The target was a C-type lysozyme inhibitor domain-containing protein from Alphaproteobacteria.

Target sequence: MFTRGLVFLSLALSTPALAATELADQATGAVYVLSDAVDGKVLLTSKADGGTDAYVLSQDTCYATHPIYGVGAWQAVDGGWRVMVQGTQILSFKGPAPLQNPACVPQ

Starting minibinder: MREEIREIVDRLNEKLESGDYDSEEAQEVKAEAFEILWNNPEAMEEYKELWKEAYKLRDFEANAESLAEAIDLMHKLQLKLLAEVLEKILEENQ

Predicted complex (target, then binder):
């Protein structure tokens, strides 16, 4: 709904400030956009290539599912949160995780 | 290997037929499928190409009515393409 409406609502504000949160990966500076949460899920999408570089984050399972990298995990860590795939940290962000589950932490 | 891949394909198809695209069980079978692909670089490259082409044709964000639908379509497409590529591995290794 909202992504389809951006062009239509161009007169609402000079910028389409949909309250989307932008985050920068701590290692590379790559910018990602967090969606609102829906049914315990959040979409984390690369600003550079949102069609193929995106993660669906799940609150209940701790999964971070990527179209190409497969099924990884998001985890709360000290001072931030991260995405792990096959034991490798792929992304790291400052601030609170976008979902909350005490089980979604490093083992 | 052949028996494991066949079992994974059957489970992927079960999720597609039942409409269960994003449950914990559905994600676990995807993880098993990706493990096969990570150990088969040619199949992994084919999967990547199929994903990119399918995503362009569907225009994922423009066609979804909501964020929830976009997530659902992404999960569904992933299950479908993983099953397709794994089936080709089975056919090639007869």
């Amino acid at each position: 709904m909202f992504t389809r409406g951006l062009v239509f609502l161009s007169l609402a504000l000079s910028t389409p400030a949909l309250a989307a949160t932008e985050l920068a990966d701590q290692a590379t500076g790559a910018v990602y956009v967090l969606s609102d949460a829906v049914d315990g899920k959040v979409l984390l999408t690369s600003k550079a290539d949102g069609g193929t570089d995106a993660y669906v984050l799940s609150q209940d399972t701790c999964y971070a599912t990527h179209p190409i990298y497969g099924v990884g995990a998001w985890q709360a860590v000290d001072g931030g949160w991260r995405v792990m795939v096959q034991g490798t940290q792929i992304l790291s962000f400052k601030g609170p995780a976008p979902l909350q589950n005490p089980a979604c932490v490093p083992q | 290997m052949r028996e494991e891949i066949r079992e994974i394909v059957d489970r992927l198809n079960e999720k597609l037929e039942s409409g269960d695209y994003d449950s914990e069980e559905a994600q676990e079978v995807k993880a098993e499928a990706f493990e096969i692909l990570w150990n088969n670089p040619e199949a992994m490259e084919e999967y990547k190409e199929l994903w990119k082409e399918a995503y362009k044709l569907r225009d994922f964000e423009a066609n979804a009515e909501s964020l929830a639908e976009a997530i659902d379509l992404m999960h569904k497409l992933q299950l479908k393409l993983l099953a397709e590529v794994l089936e080709k591995i089975l056919e090639e290794n007869q």

All structures and binding outcomes described here were predicted by computation, not measured.

## Trial 1: Trp51Leu/Gln78Trp

The binder's Trp51 lay against target Pro67 and Ile68, while its Gln78 hydrogen-bonded to the target backbone at His66 and Pro67. After Trp51Leu/Gln78Trp, the binder was predicted to bind more loosely, so the starting sequence remained the working design.

Leu51 kept both partners and added target Thr52, and Trp78 traded the hydrogen bonds for packing against target Val56, Thr65 and Pro67. Binder Met44, Tyr47 and Lys48 lost contact with target Ile68, which may have outweighed the gains.

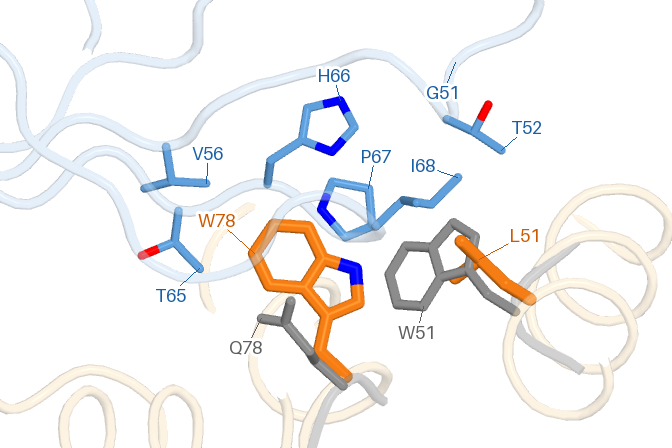
Trp51Leu/Gln78Trp, with old side chains in gray, new ones in orange and target residues, including Thr65, Pro67 and Ile68, in blue. Each close-up shows one of several predicted models, with close polar atoms joined by dashes; the discussion ignores those that don't recur across predictions.

## Trial 2: Asp22Asn/Glu65Gln

Asp22, in a binder loop, formed a salt bridge with target Lys41; binder Glu65 had no steady target contact. Relative to the working design, Asp22Asn/Glu65Gln was predicted to strongly disfavor complex formation.

Asn22 still touched Lys41, but a neutral amide cannot form a salt bridge, and the binder shifted. Gln65 remained out of contact, making the lost charge at position 22 the likelier cause.

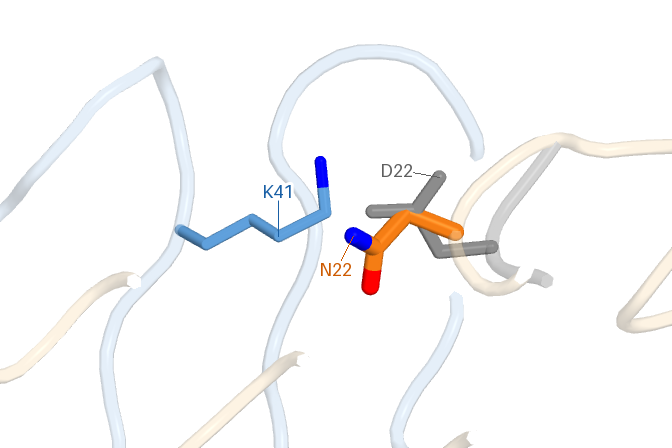
Asp22Asn beside target Lys41.

## Trial 3: Leu67His

Leu67, on the binder's fourth helix, nestled against target Ser35, Val38 and Leu43. Carrying Leu67His, the binder was expected to attach much less firmly.

Of those partners, the histidine kept only Ser35, and binder Gln78 lost its hydrogen bond to target Pro67. A polar ring probably suited the valine and leucine surface poorly.

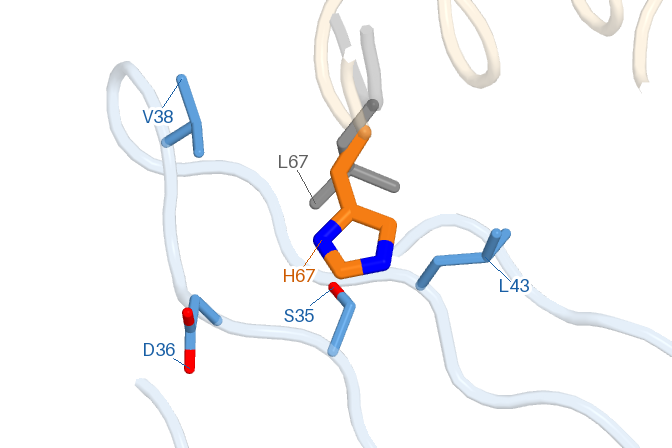
Leu67His with target Ser35, Val38 and Leu43.

## Trial 4: Lys48Trp/Ala68Ile

Binder Lys48, on the third helix, leaned on target Ile68, and binder Ala68, on the fourth, only grazed target Val38. After Lys48Trp/Ala68Ile, predicted binding was far looser.

Both new side chains packed against those same partners, while binder His75 lost target Val56. The added bulk may have disturbed the fit, but the contacts did not explain so large a loss.

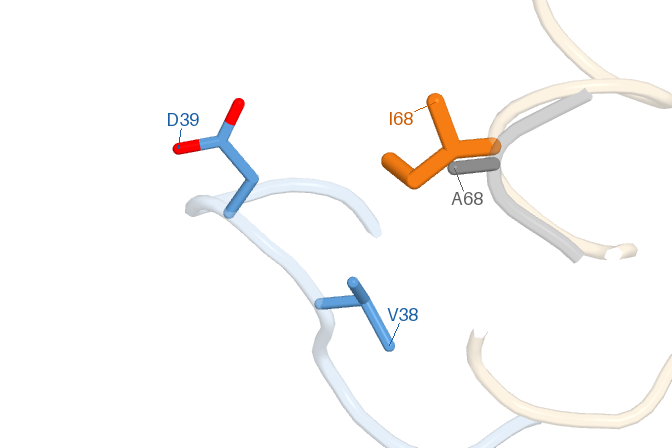
Ala68Ile near target Val38 and Asp39.

## Trial 5: Phe34Trp/Trp38His

On the binder's second helix, Phe34 rested on target Ile68 and Gly70, and Trp38 on target Val85 and Gln86. In the modelling, Phe34Trp/Trp38His seemed to disfavor complex formation greatly.

The binder could not be placed reliably, leaving its new contacts unknown. Tryptophan may have been too large for position 34, although either change could have been responsible.

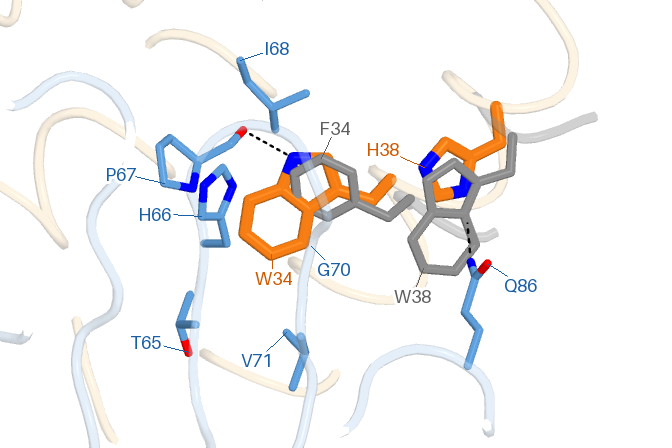
Phe34Trp/Trp38His with target Ile68, Gly70 and Gln86.

## Trial 6: Arg2Ser

Arg2, on the binder's first helix, made no lasting contact with the target. Carrying Arg2Ser, the binder was expected to attach with about equal firmness, and the change was not kept.

Ser2 also stayed clear of the target, which probably explained the lack of effect.

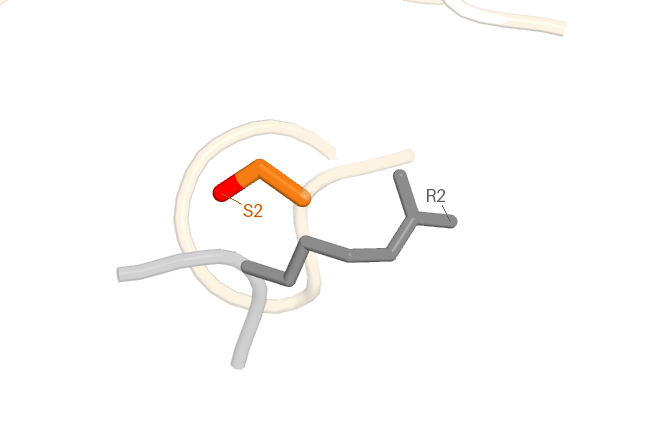
Arg2Ser, with no target residue near enough to draw.

## Trial 7: Tyr47Trp/His75Val

Binder Tyr47, on the third helix, touched target Pro67 and Ile68 and hydrogen-bonded to the Pro67 backbone. Binder His75, on the fourth, covered target Val56 and Thr65. After Tyr47Trp/His75Val, the binder was predicted to bind much more loosely.

Trp47 hydrogen-bonded to the backbone of both Pro67 and Ile68 but no longer packed against the proline, and Val75 fell out of contact. The new hydrogen bonding apparently could not repay the lost packing, though neither change was tested alone.

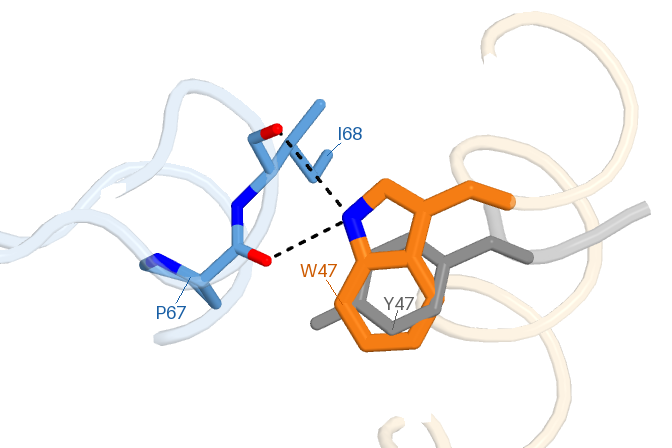
Tyr47Trp beside target Pro67 and Ile68.

## Trial 8: Phe34Gln

The ring of binder Phe34 lay over a target loop at Ile68 and Gly70. Relative to the working design, Phe34Gln was computed to strongly disfavor complex formation.

No dependable bound arrangement emerged. Glycine leaves the backbone exposed for a flat ring to cover, and a flexible, polar glutamine was probably a poor substitute.

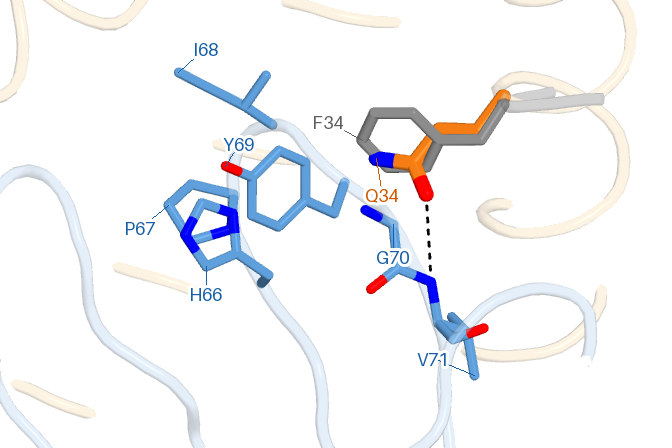
Phe34Gln with the target stretch from His66 to Val71.

## Trial 9: Phe34Ser

Phe34Ser replaced the same binder ring, over target Ile68 and Gly70, with a small polar group. With this change, the binder was expected to attach far less firmly.

Ser34 only brushed the loop, and other contacts fell away, including that of binder Ala31 with target Val71. Together with the glutamine result, this suggested a need for substantial nonpolar surface here.

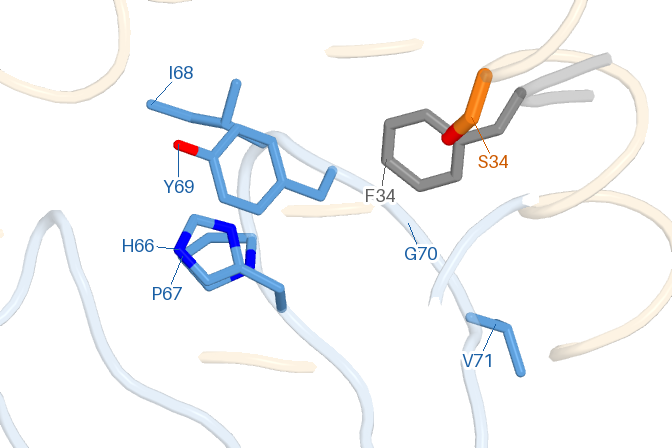
Phe34Ser near target Ile68, Tyr69 and Gly70.

## Trial 10: Asn13Leu/Trp38Arg

Binder Asn13, on the first helix, had no steady target partner, while binder Trp38 touched target Val85 and Gln86. After Asn13Leu/Trp38Arg, the binder was predicted to bind much as before, and neither change was kept.

Leu13 stayed out of contact. Arg38 lost Val85 but touched and hydrogen-bonded to Gln86, while binder Gln78 lost its bond to target Pro67. The gains and losses may have cancelled.

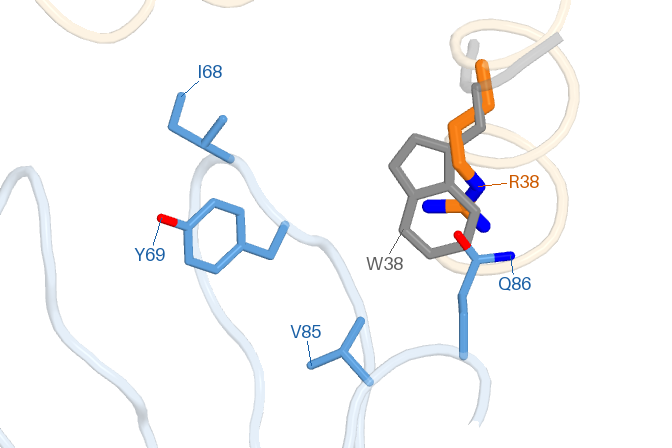
Trp38Arg with target Tyr69, Val85 and Gln86.

## Trial 11: Gln78Met

Gln78, on the binder's fourth helix, hydrogen-bonded to the backbone of target His66 and Pro67. Relative to the working design, Gln78Met was predicted to favor complex formation, and it was carried forward.

Met78 lay against target Thr65 and Pro67. The binder shifted, losing some packing elsewhere, while its Tyr55 gained a hydrogen bond to the backbone of target Gly51. Burying an amide costs its bonds to water, so a nonpolar chain may have been the better trade. Methionine's flexibility perhaps also fitted more easily than the rigid tryptophan of trial 1.

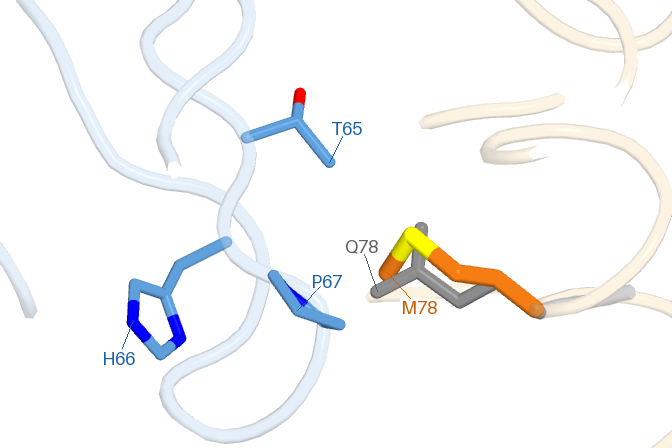
Gln78Met beside target Thr65, His66 and Pro67.

## Trial 12: His75Phe

In the new working design, binder His75 touched target Thr65. Carrying His75Phe, the binder was expected to attach about as firmly, so histidine stayed.

Phe75 reached target Lys41 and Val56 as well as Thr65, but binder Tyr55 lost its hydrogen bond to target Gly51. That loss may have offset the broader packing.

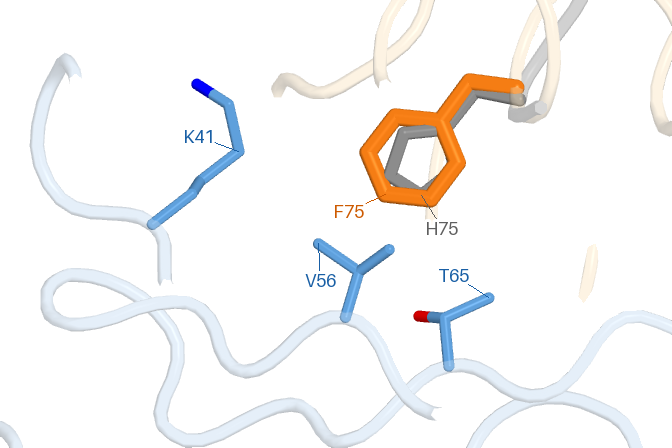
His75Phe with target Lys41, Val56 and Thr65.

## Trial 13: Tyr55Met

Tyr55, on the binder's third helix, rested on target Gly51 and hydrogen-bonded to its backbone. After Tyr55Met, predicted binding was about the same, and the change was set aside.

Met55 made no steady target contact. The tyrosine's interactions therefore seemed to contribute little, a caution against using its hydrogen bond to explain the previous two trials.

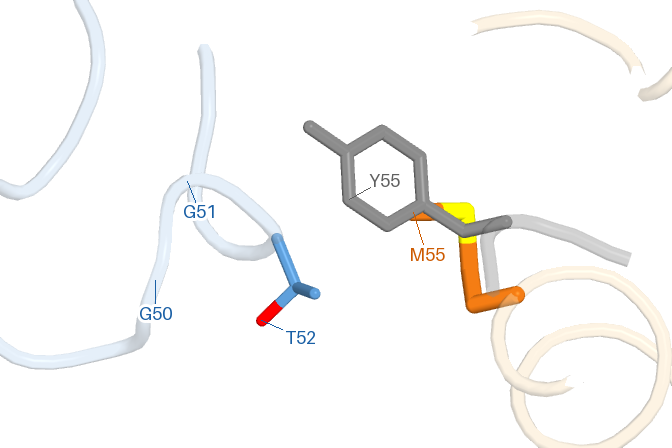
Tyr55Met near target Gly50, Gly51 and Thr52.

## Trial 14: Gln27Phe

Gln27, on the binder's second helix, touched target Tyr63 and Val71 and hydrogen-bonded to target Thr65. Against the working design, Gln27Phe was predicted to disfavor complex formation sharply.

Phe27 kept the same neighbors but could not make the hydrogen bond. It probably covered a polar group on the threonine without offering it a partner.

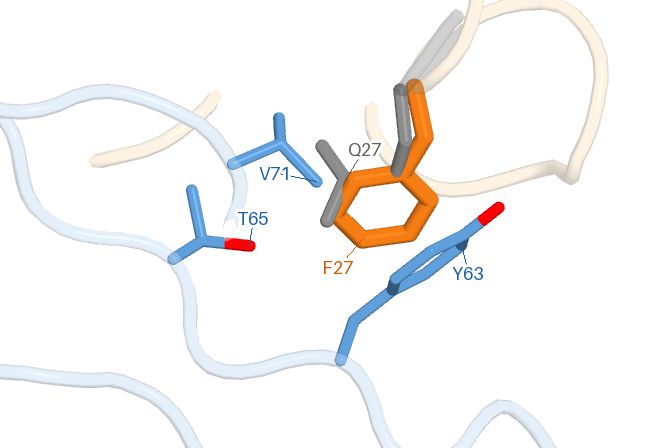
Gln27Phe with target Tyr63, Thr65 and Val71.

## Trial 15: Ile71Tyr

Ile71, on the binder's fourth helix, sat on the target's strands at Lys41 and Val56. Carrying Ile71Tyr, the binder was expected to attach much less firmly.

Tyr71 added contacts with target Val42 and Leu43 and hydrogen-bonded to target Ser35 and the Leu43 backbone. However, binder Leu67 lost Leu43, a contact also missing in trial 3. The larger ring may have displaced a valuable neighbor.

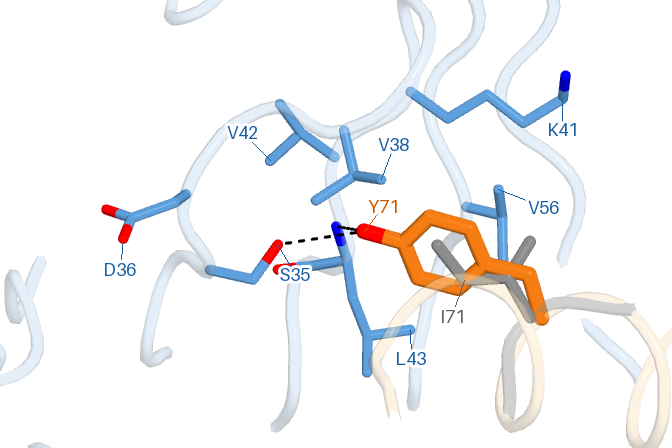
Ile71Tyr among target Ser35, Lys41, Leu43 and Val56.

## Trial 16: Tyr47Phe/Met74Glu

Binder Tyr47 lay against target Pro67 and Ile68, hydrogen-bonding to the proline's backbone, while binder Met74 touched target Val56. After Tyr47Phe/Met74Glu, the binder was predicted to bind far more loosely.

The modelled complex was too uncertain to show contacts. Removing the tyrosine's hydroxyl, placing a charge against a nonpolar valine, or both could have caused the loss.

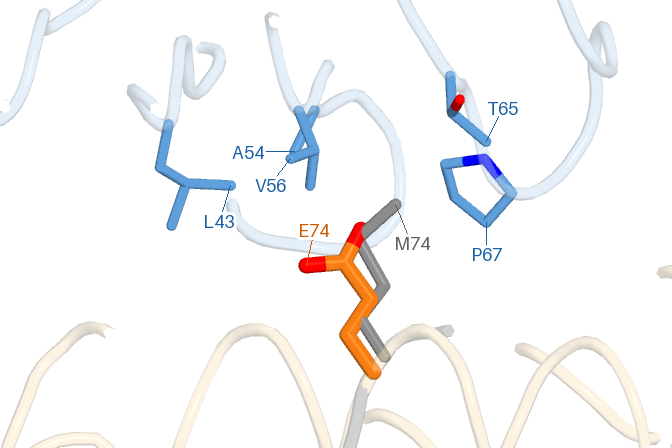
Met74Glu laid onto the working design's pose, with target Leu43, Ala54, Val56 and Pro67.

## Trial 17: Asp22Leu

Binder Asp22 still held its salt bridge to target Lys41. Relative to the working design, Asp22Leu was computed to strongly disfavor complex formation.

Leu22 touched the lysine without pairing with its charge. The binder shifted, and its Ile71 and Met74 lost target Lys41 and Val56, respectively. As with asparagine in trial 2, contact alone seemed unable to replace the negative charge.

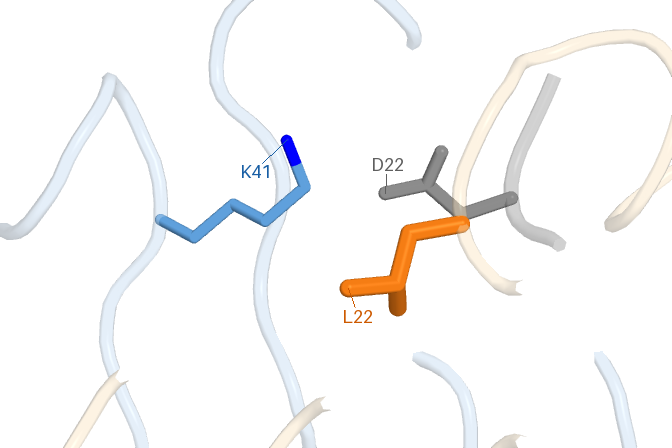
Asp22Leu beside target Lys41.

## Trial 18: Glu24Arg/Trp38Arg

On the binder's second helix, Glu24 only skimmed target Tyr63, and Trp38 touched target Gln86. Carrying Glu24Arg/Trp38Arg, the binder was expected to attach more firmly, and both changes were kept.

Arg24 met target Thr61, while Arg38 kept Gln86 and hydrogen-bonded to the backbone of target Tyr69. The binder shifted, its Trp51 replacing its Tyr55 as hydrogen-bond partner to target Gly51. The long arginines may have allowed a better seating. Trp38Arg had brought no predicted gain in trial 10, but with a different companion change and without Met78, so neither arginine could be credited alone.

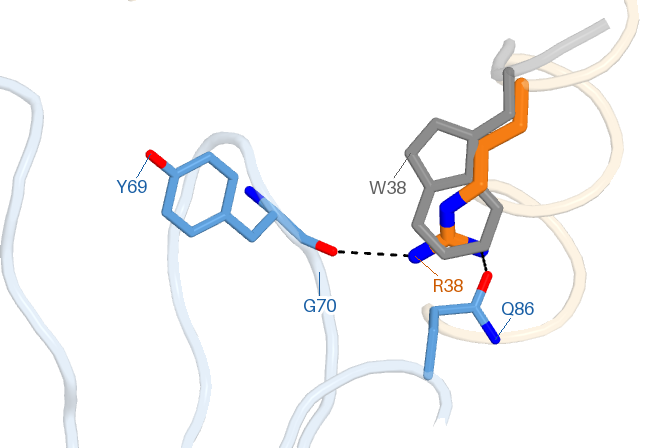
Trp38Arg with target Tyr69, Gly70 and Gln86.

## What the predictions favored

The best design carried Glu24Arg/Trp38Arg/Gln78Met and was predicted to bind far better than the starting one.

Final sequence: MREEIREIVDRLNEKLESGDYDSREAQEVKAEAFEILRNNPEAMEEYKELWKEAYKLRDFEANAESLAEAIDLMHKLMLKLLAEVLEKILEENQ

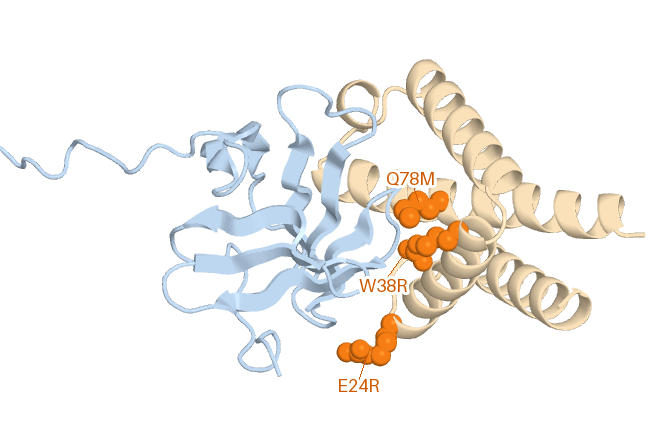
The whole final complex, with the target in pale blue, the binder in pale orange and the side chains changed by Glu24Arg/Trp38Arg/Gln78Met as orange spheres.

The predictions favored nonpolar side chains of moderate size along the binder's fourth helix: Leu67 against target Val38 and Leu43, Ile71 and Met74 against target Val56, and Met78 against target Thr65 and Pro67. The target loop from Pro67 to Gly70 was covered by the binder's aromatic Phe34, Tyr47 and Trp51, of which only Phe34 was tested alone.

They also favored specific polar partners: a negative charge at binder position 22 for target Lys41, and a hydrogen-bonding side chain at 27 for target Thr65. Arginines at binder positions 24 and 38 were favored as a pair. Binder positions 2 and 55 tolerated the replacements tried, and 75 accepted either histidine or phenylalanine.

The predictions argued against neutralizing binder Asp22, putting polar residues at binder positions 34 or 67, and placing bulky rings at 27 or 71, even where a ring added contacts.